# Side-chain recognition between a nanobody and a thioredoxin-like fold

The target was a thioredoxin-like fold domain-containing protein from Chloroflexota, possibly a single domain of it: MLPLRVYVSATCTVCKYTYELIERLRTIRPDYPVEVIDLDQDSSKRPAFVFGTPTYVVGETVIALGNPELSTLLAWLDHIARVSI

The starting binder was a nanobody (VHH): QVQLQESGGGLVQAGGSLRLSCAASERSLRLQYVGWFRQGPGKEREFAAAINWDFGDQYYADSVKGRFTISRDNDKNTVYLQMNSLKPDDTAVYYCAAIYLVTLTSDDFYYFRVYWGQGTQVTVSS

Co-folded model of the target and the binder:
Amino acid sequence: MLPLRVYVSATCTVCKYTYELIERLRTIRPDYPVEVIDLDQDSSKRPAFVFGTPTYVVGETVIALGNPELSTLLAWLDHIARVSI
Amino acid sequence: QVQLQESGGGLVQAGGSLRLSCAASERSLRLQYVGWFRQGPGKEREFAAAINWDFGDQYYADSVKGRFTISRDNDKNTVYLQMNSLKPDDTAVYYCAAIYLVTLTSDDFYYFRVYWGQGTQVTVSS
């Protein structure tokens, strides 16, 4: 499975909710690899498809801008896992 | 079909100013962000600035904060980058980029696609 990458920054006021969402996701889907990338710690890691934070990405596909509902995120990960080989 | 047309590049002396424009041709798609990336000689393309289309939230790379200002004109479907206090290190091809919401087979599923302009050269002489 391609990992879920979540881009965050210190100026992102809603990113505390991002961390909470990720912890809930890890509880429900401990099998799905999740990587949190803080752009303030290493701005050279910003891909050309990240405009703002938080941004949720699988591979080079942006699946959410801002914090999605947990059920929506889970549905996306299930869909991606089924169709992404 | 999304097409992005940049304009406003050119040659300017250090300390000078330029204003870049990016006109987005597509008016019916769900535009989310428009921004600027730049690629200097021998360097990788890097983020410079972006604006959230609906809410106007602005994002800047540290290297341009306080000197560059991004703005939008909804009526013209156009984004501007005002570049002040230009330095030779700002020399680059500046690419407009836009990210649009793309719908899948249902309204409950979305993904996002990035489209790129052709680029406009900015050269800052010392």

The site comprised target loop residues R46 and A48 to T53, a strand from T61 to L65, and helical residues A75, W76 and H79. The nanobody's CDR1, CDR2 and framework mainly faced the loop, while CDR3 reached all three regions. Numbering runs sequentially along each chain, without an antibody scheme.

All structures and outcomes here were predicted by a model, and none was tested experimentally. Each mutant carried substitutions in the nanobody and was compared with the template, the best design up to that point.

## Mutant 1

The CDR3 substitutions I99→F, Y111→I and F112→L were strongly disfavored by the calculation. In the template, I99 packed against target F51, V62 and L65, and Y111 against T61 and W76. F112 lay along target V62 to L65, making a main-chain hydrogen bond with V62. The mutant could not be placed reliably. Crowding at 99 or the loss of either aromatic ring might have been responsible.

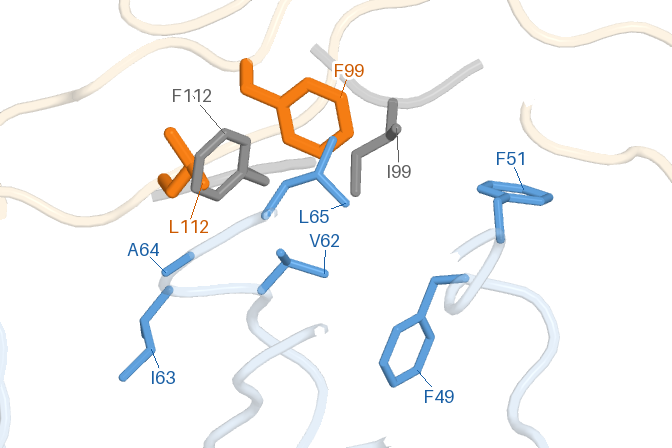
F112→L and I99→F near target F51 and V62 to L65, with old side chains gray, new ones orange and target residues blue. Here and below, any dashes link polar atoms that lie close in one sampled model; the text counts only contacts that most of the models share.

## Mutant 2

With Y33→K and F109→L, the nanobody was less likely to bind, by the model. Y33 in CDR1 had covered target F51, G52 and L65, while F109 in CDR3 had rested on the helix. No dependable complex emerged. Lysine brought a charge to a nonpolar patch, making it the likelier culprit, although the pair was not separated.

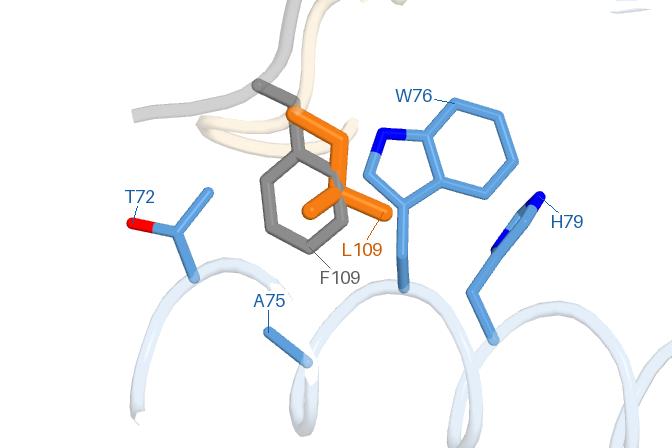
F109→L beside target A75, W76 and H79.

## Mutant 3

The calculation heavily disfavored V34→L, I99→Y and L104→V. V34 in CDR1 had only grazed target F51, and L104 in CDR3 had leaned on target W76. The binding mode became uncertain. As in mutant 1, a ring had replaced I99, suggesting limited room there without proving it.

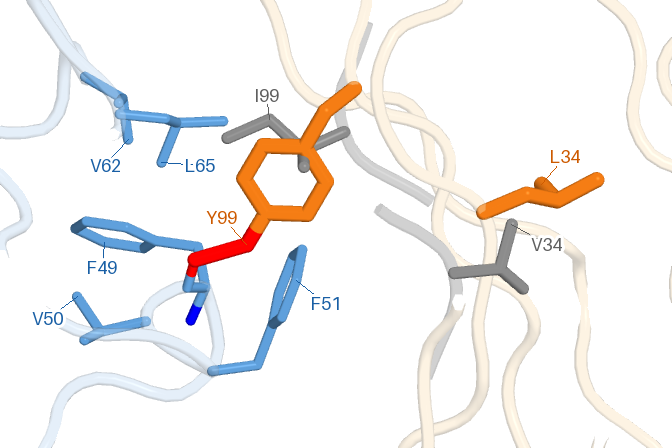
I99→Y and V34→L near target F51, V62 and L65.

## Mutant 4

D107→S and Y110→T, both in CDR3, left the modelled likelihood of binding essentially unchanged. Neither residue at 107 touched the target consistently. T110 kept the backbone hydrogen bond that Y110 had made to target W76, as expected of a bond that needs no particular side chain. The template was retained.

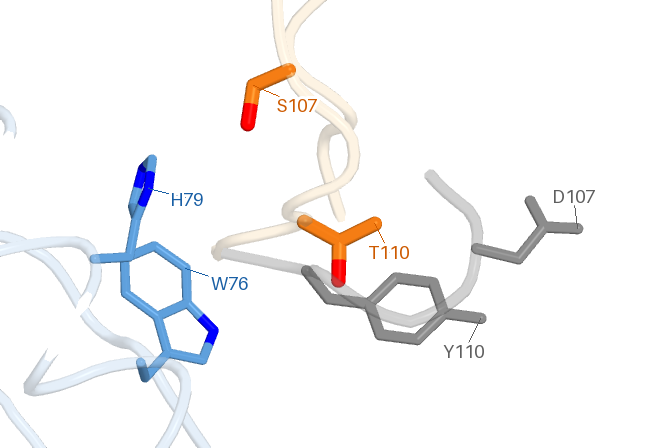
Y110→T and D107→S with target W76 and H79.

## Mutant 5

Q32→Y with Y111→Q was much less likely to bind, by the model. Q32 in CDR1 had packed on target L65, and Y111 on T61 and W76; the mutant's orientation was unresolved. Glutamine offers tryptophan less nonpolar surface than tyrosine does, but extra bulk at 32 could also have interfered.

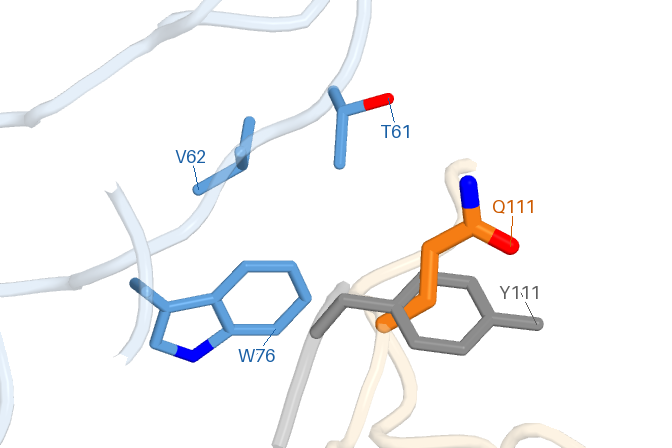
Y111→Q near target T61, V62 and W76.

## Mutant 6

Y33→V, I99→V and L104→G were sharply disfavored by the calculation, which found no convincing arrangement. All three shortened a contacting side chain. Positions 33 and 99 had both met target F51 and L65, so shrinking them together plausibly left that patch poorly covered.

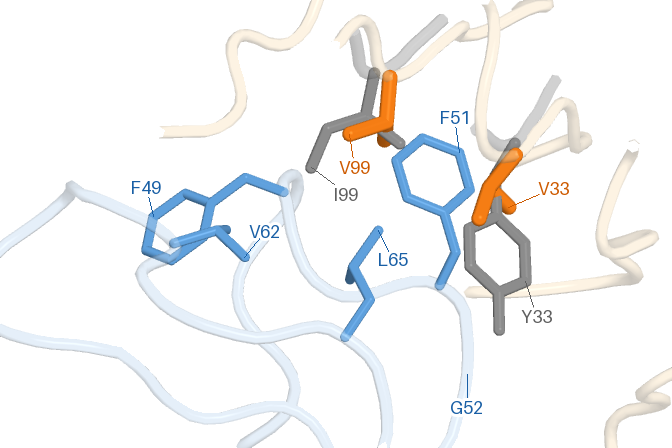
I99→V and Y33→V around target F51, G52 and L65.

## Mutant 7

By the model, A50→M, L104→F and Y110→W made binding far less likely. Each added bulk: A50 in CDR2 had sat against target F51, while L104 and the Y110 backbone had met W76. With no trustworthy structure, crowding at either site remained a conjecture.

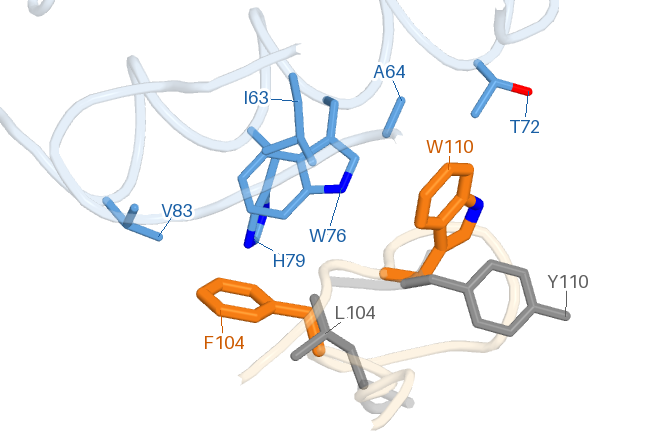
L104→F and Y110→W near target I63, A64, W76 and H79.

## Mutant 8

I99→L with L104→D was favored by the calculation and became the template. L99 retained isoleucine's packing on target F51 and L65, but not on V62. D104 gave up leucine's contact with target W76. Nearby, binder D107 gained a hydrogen bond to target H79, while Y110 lost its bond to W76. A better fit at 99 or a resettled CDR3 could have explained the gain. Evidently, packing by residue 104 was dispensable.

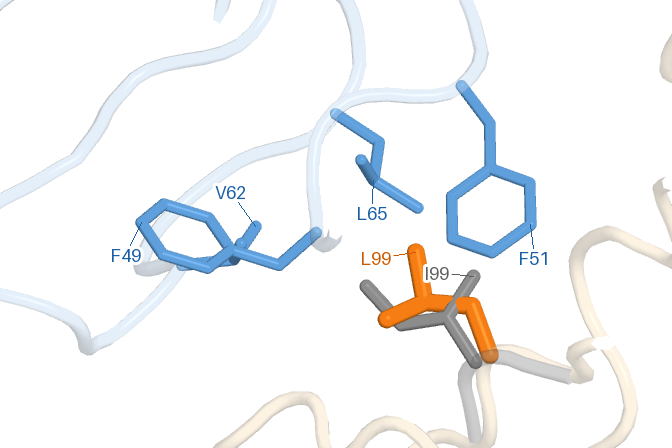
I99→L among target F49, F51, V62 and L65.

## Mutant 9

L99→A alone left the nanobody much less likely to bind, by the model. Leucine had bridged target F51 and L65, and the alanine mutant had no well-defined pose. A methyl group was presumably too short to fill that hydrophobic space.

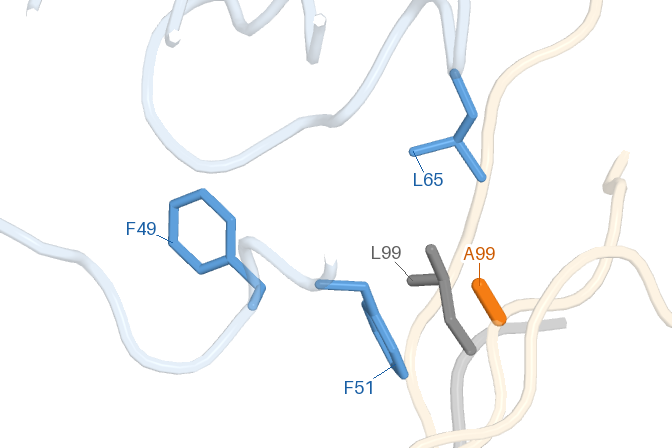
L99→A near target F49, F51 and L65.

## Mutant 10

The calculation favored F109→L, F112→Y and V114→T, and all three CDR3 substitutions entered the template. L109 still packed on target A75, W76 and H79. Y112 preserved the strand packing and the main-chain bond to V62, and T114, similar in shape to valine, stayed against F51. Binder Y110 regained its bond to target W76, while D107 ceased packing on H79.

No single substitution could be credited. The acceptance of L109 did, however, strengthen the suspicion against K33 in mutant 2.

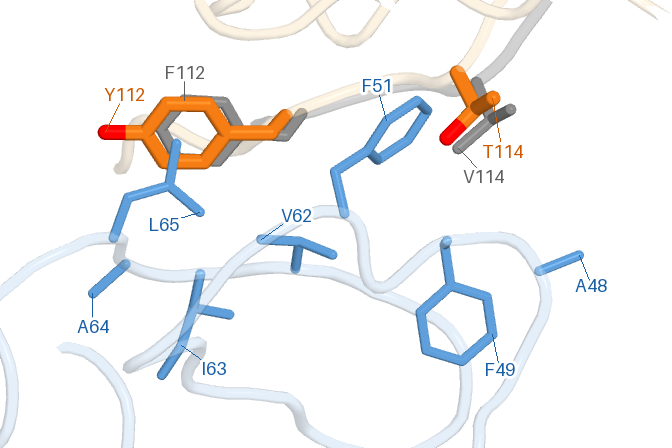
F112→Y and V114→T beside target F51 and V62 to L65.

## Mutant 11

G35→W with D107→Y was strongly disfavored by the calculation. G35 in CDR1 had just brushed target F51, and D107 had just brushed H79. The model could not settle on a complex. An indole in place of glycine probably crowded F51, though tyrosine may have contributed.

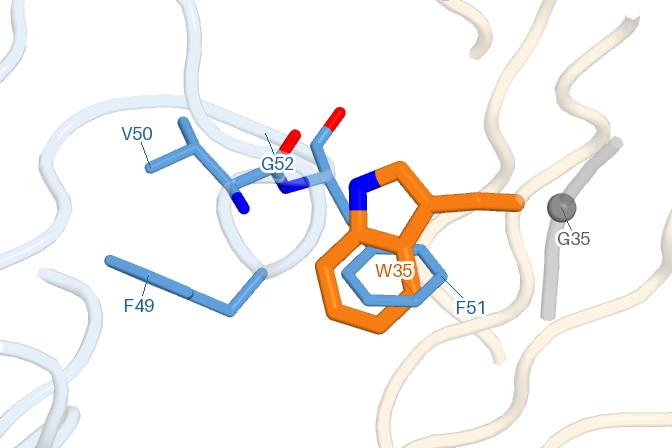
G35→W overlaid on the template's pose, near target F49 to G52.

## Mutant 12

Y33→L made binding far less likely, by the model. The tyrosine had spanned target F51, G52 and L65, whereas the leucine mutant lacked a reliable pose. Hydrophobicity alone seemed insufficient. A broad, flat ring probably suited the exposed backbone at G52, consistent with the earlier lysine and valine mutants.

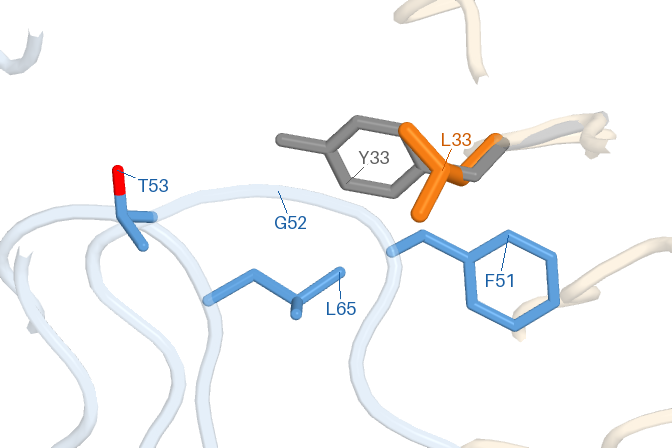
Y33→L overlaid on the template's pose, near target F51, G52 and L65.

## Mutant 13

The calculation disfavored A97→K by a wide margin. Alanine, at the base of CDR3, had packed against target F51, and with lysine no clear binding mode remained. A long, charged side chain likely had neither room nor a partner there.

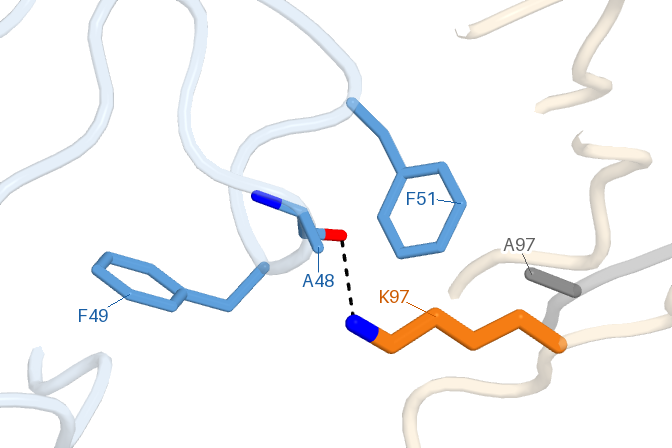
A97→K near target A48, F49 and F51.

## Mutant 14

L31→I in CDR1 was more likely to bind, by the model, and was carried forward. Neither isomer steadily touched the target, so contacts did not explain the result. An indirect effect on neighboring binder Q32 and Y33 was possible.

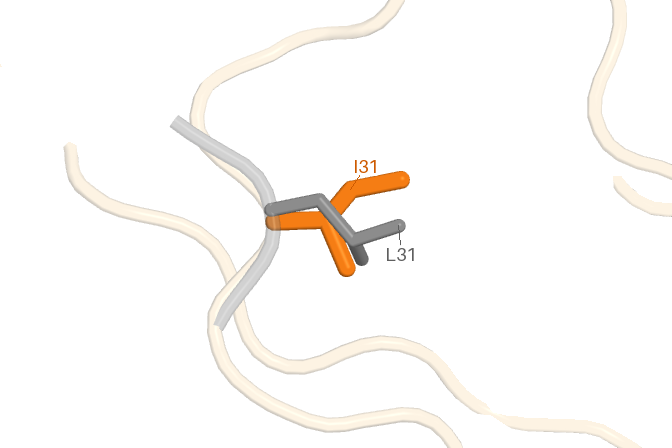
L31→I, with no target residue close enough to be drawn.

## Mutant 15

D107→S on its own was disfavored by the calculation. Both residues only skimmed target H79. The carboxylate may have offered a weak polar attraction to histidine that mattered in this template but not in mutant 4, where aspartate had no steady contact to lose.

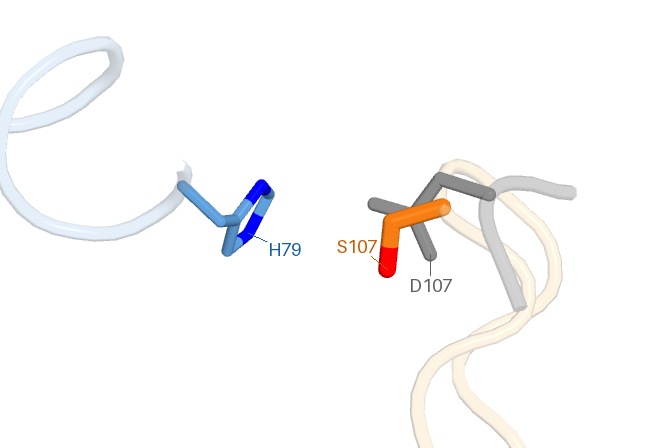
D107→S beside target H79.

## Mutant 16

Pairing L29→S with D107→S lowered the modelled likelihood of binding. Position 29 in CDR1 made no consistent contact before or after, and S107 lost the faint contact with target H79. Since D107→S alone was already unfavorable, little could be inferred about L29→S.

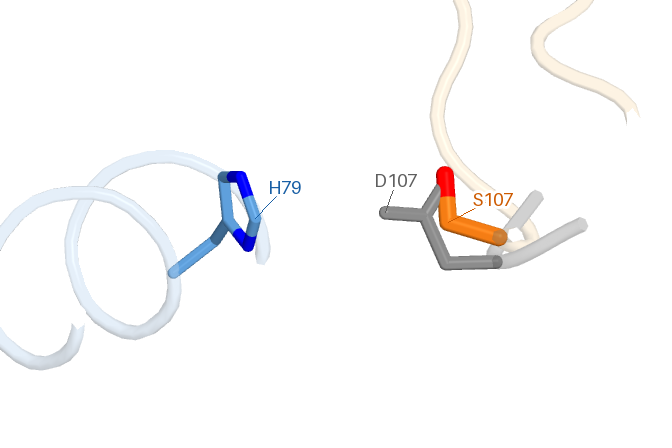
D107→S with target H79.

## Mutant 17

The calculation was indifferent to S106→D, and the template stood. This CDR3 position had no lasting target contact with either residue, which probably explained its tolerance of a charge.

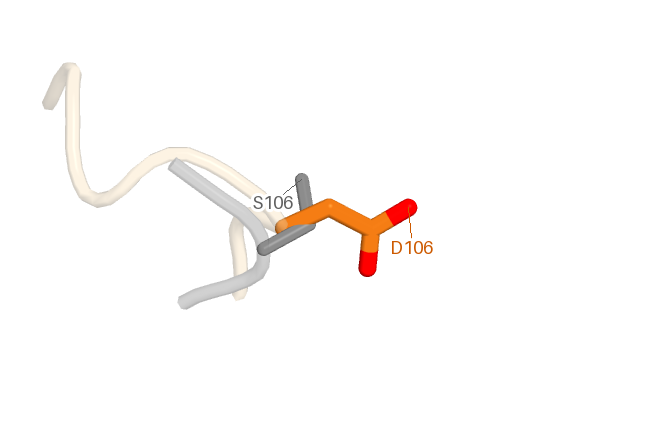
S106→D, with no target residue near enough to be shown.

## Mutant 18

Q32→E, D107→S and R113→K together were much less likely to bind, by the model. E32 still packed on target L65, S107 now packed on H79, and CDR3 position 113 remained without steady contact. Binder Y59 in CDR2 lost its hydrogen bond to the backbone of target T53. That loss, or a charge beside nonpolar L65, may have added to the cost of S107.

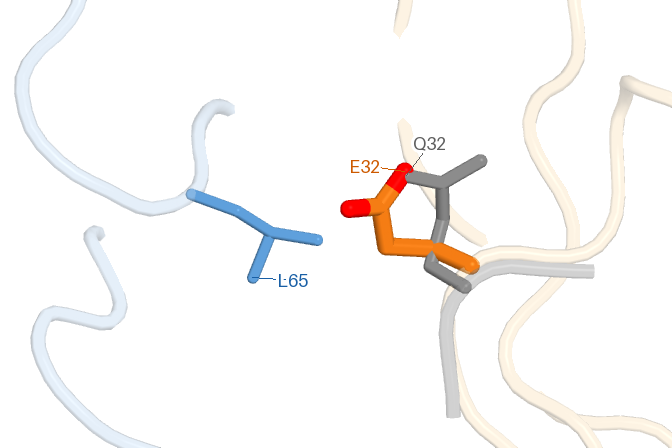
Q32→E beside target L65.

## What the predictions favored

The best design was mutant 14: QVQLQESGGGLVQAGGSLRLSCAASERSLRIQYVGWFRQGPGKEREFAAAINWDFGDQYYADSVKGRFTISRDNDKNTVYLQMNSLKPDDTAVYYCAALYLVTDTSDDLYYYRTYWGQGTQVTVSS

It carried L31→I, I99→L, L104→D, F109→L, F112→Y and V114→T. Its interface was modelled with confidence, and the calculation favored it strongly over the starting nanobody.

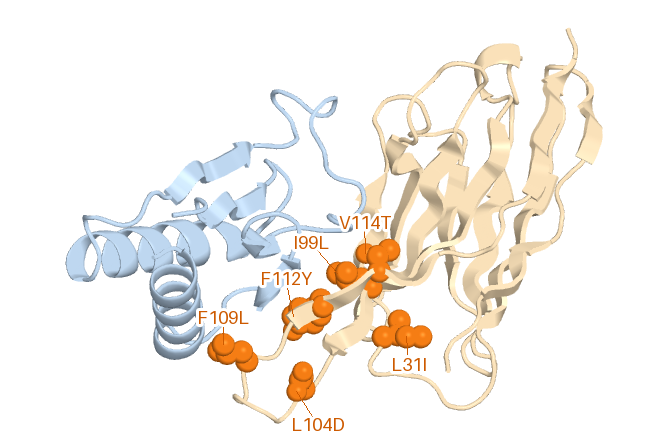
The final complex, with the target pale blue, the binder pale orange and side chains differing from the start as orange spheres.

The predictions favored a close, largely nonpolar enclosure of target F51 and L65. Single substitutions supported tyrosine at binder 33, a substantial aliphatic residue such as leucine at 99, and a small one at 97. Keeping G35 and A50 small was supported only by combined mutants. Binder T114 also met F51, while framework F37, F47 and W116 covered the loop, and Y59 bonded to the T53 backbone.

Along the target's strand and helix, the favored designs kept aromatic residues at binder 111 and 112, a main-chain bond from 112 to V62, and a hydrophobic residue at 109. Aspartate was preferred to serine at 107 in the final template, whereas 104, 106 and 110 allowed some variation. The predictions argued against shrinking 33 or 99 and, more tentatively, against adding bulk or charge around target F51 and L65.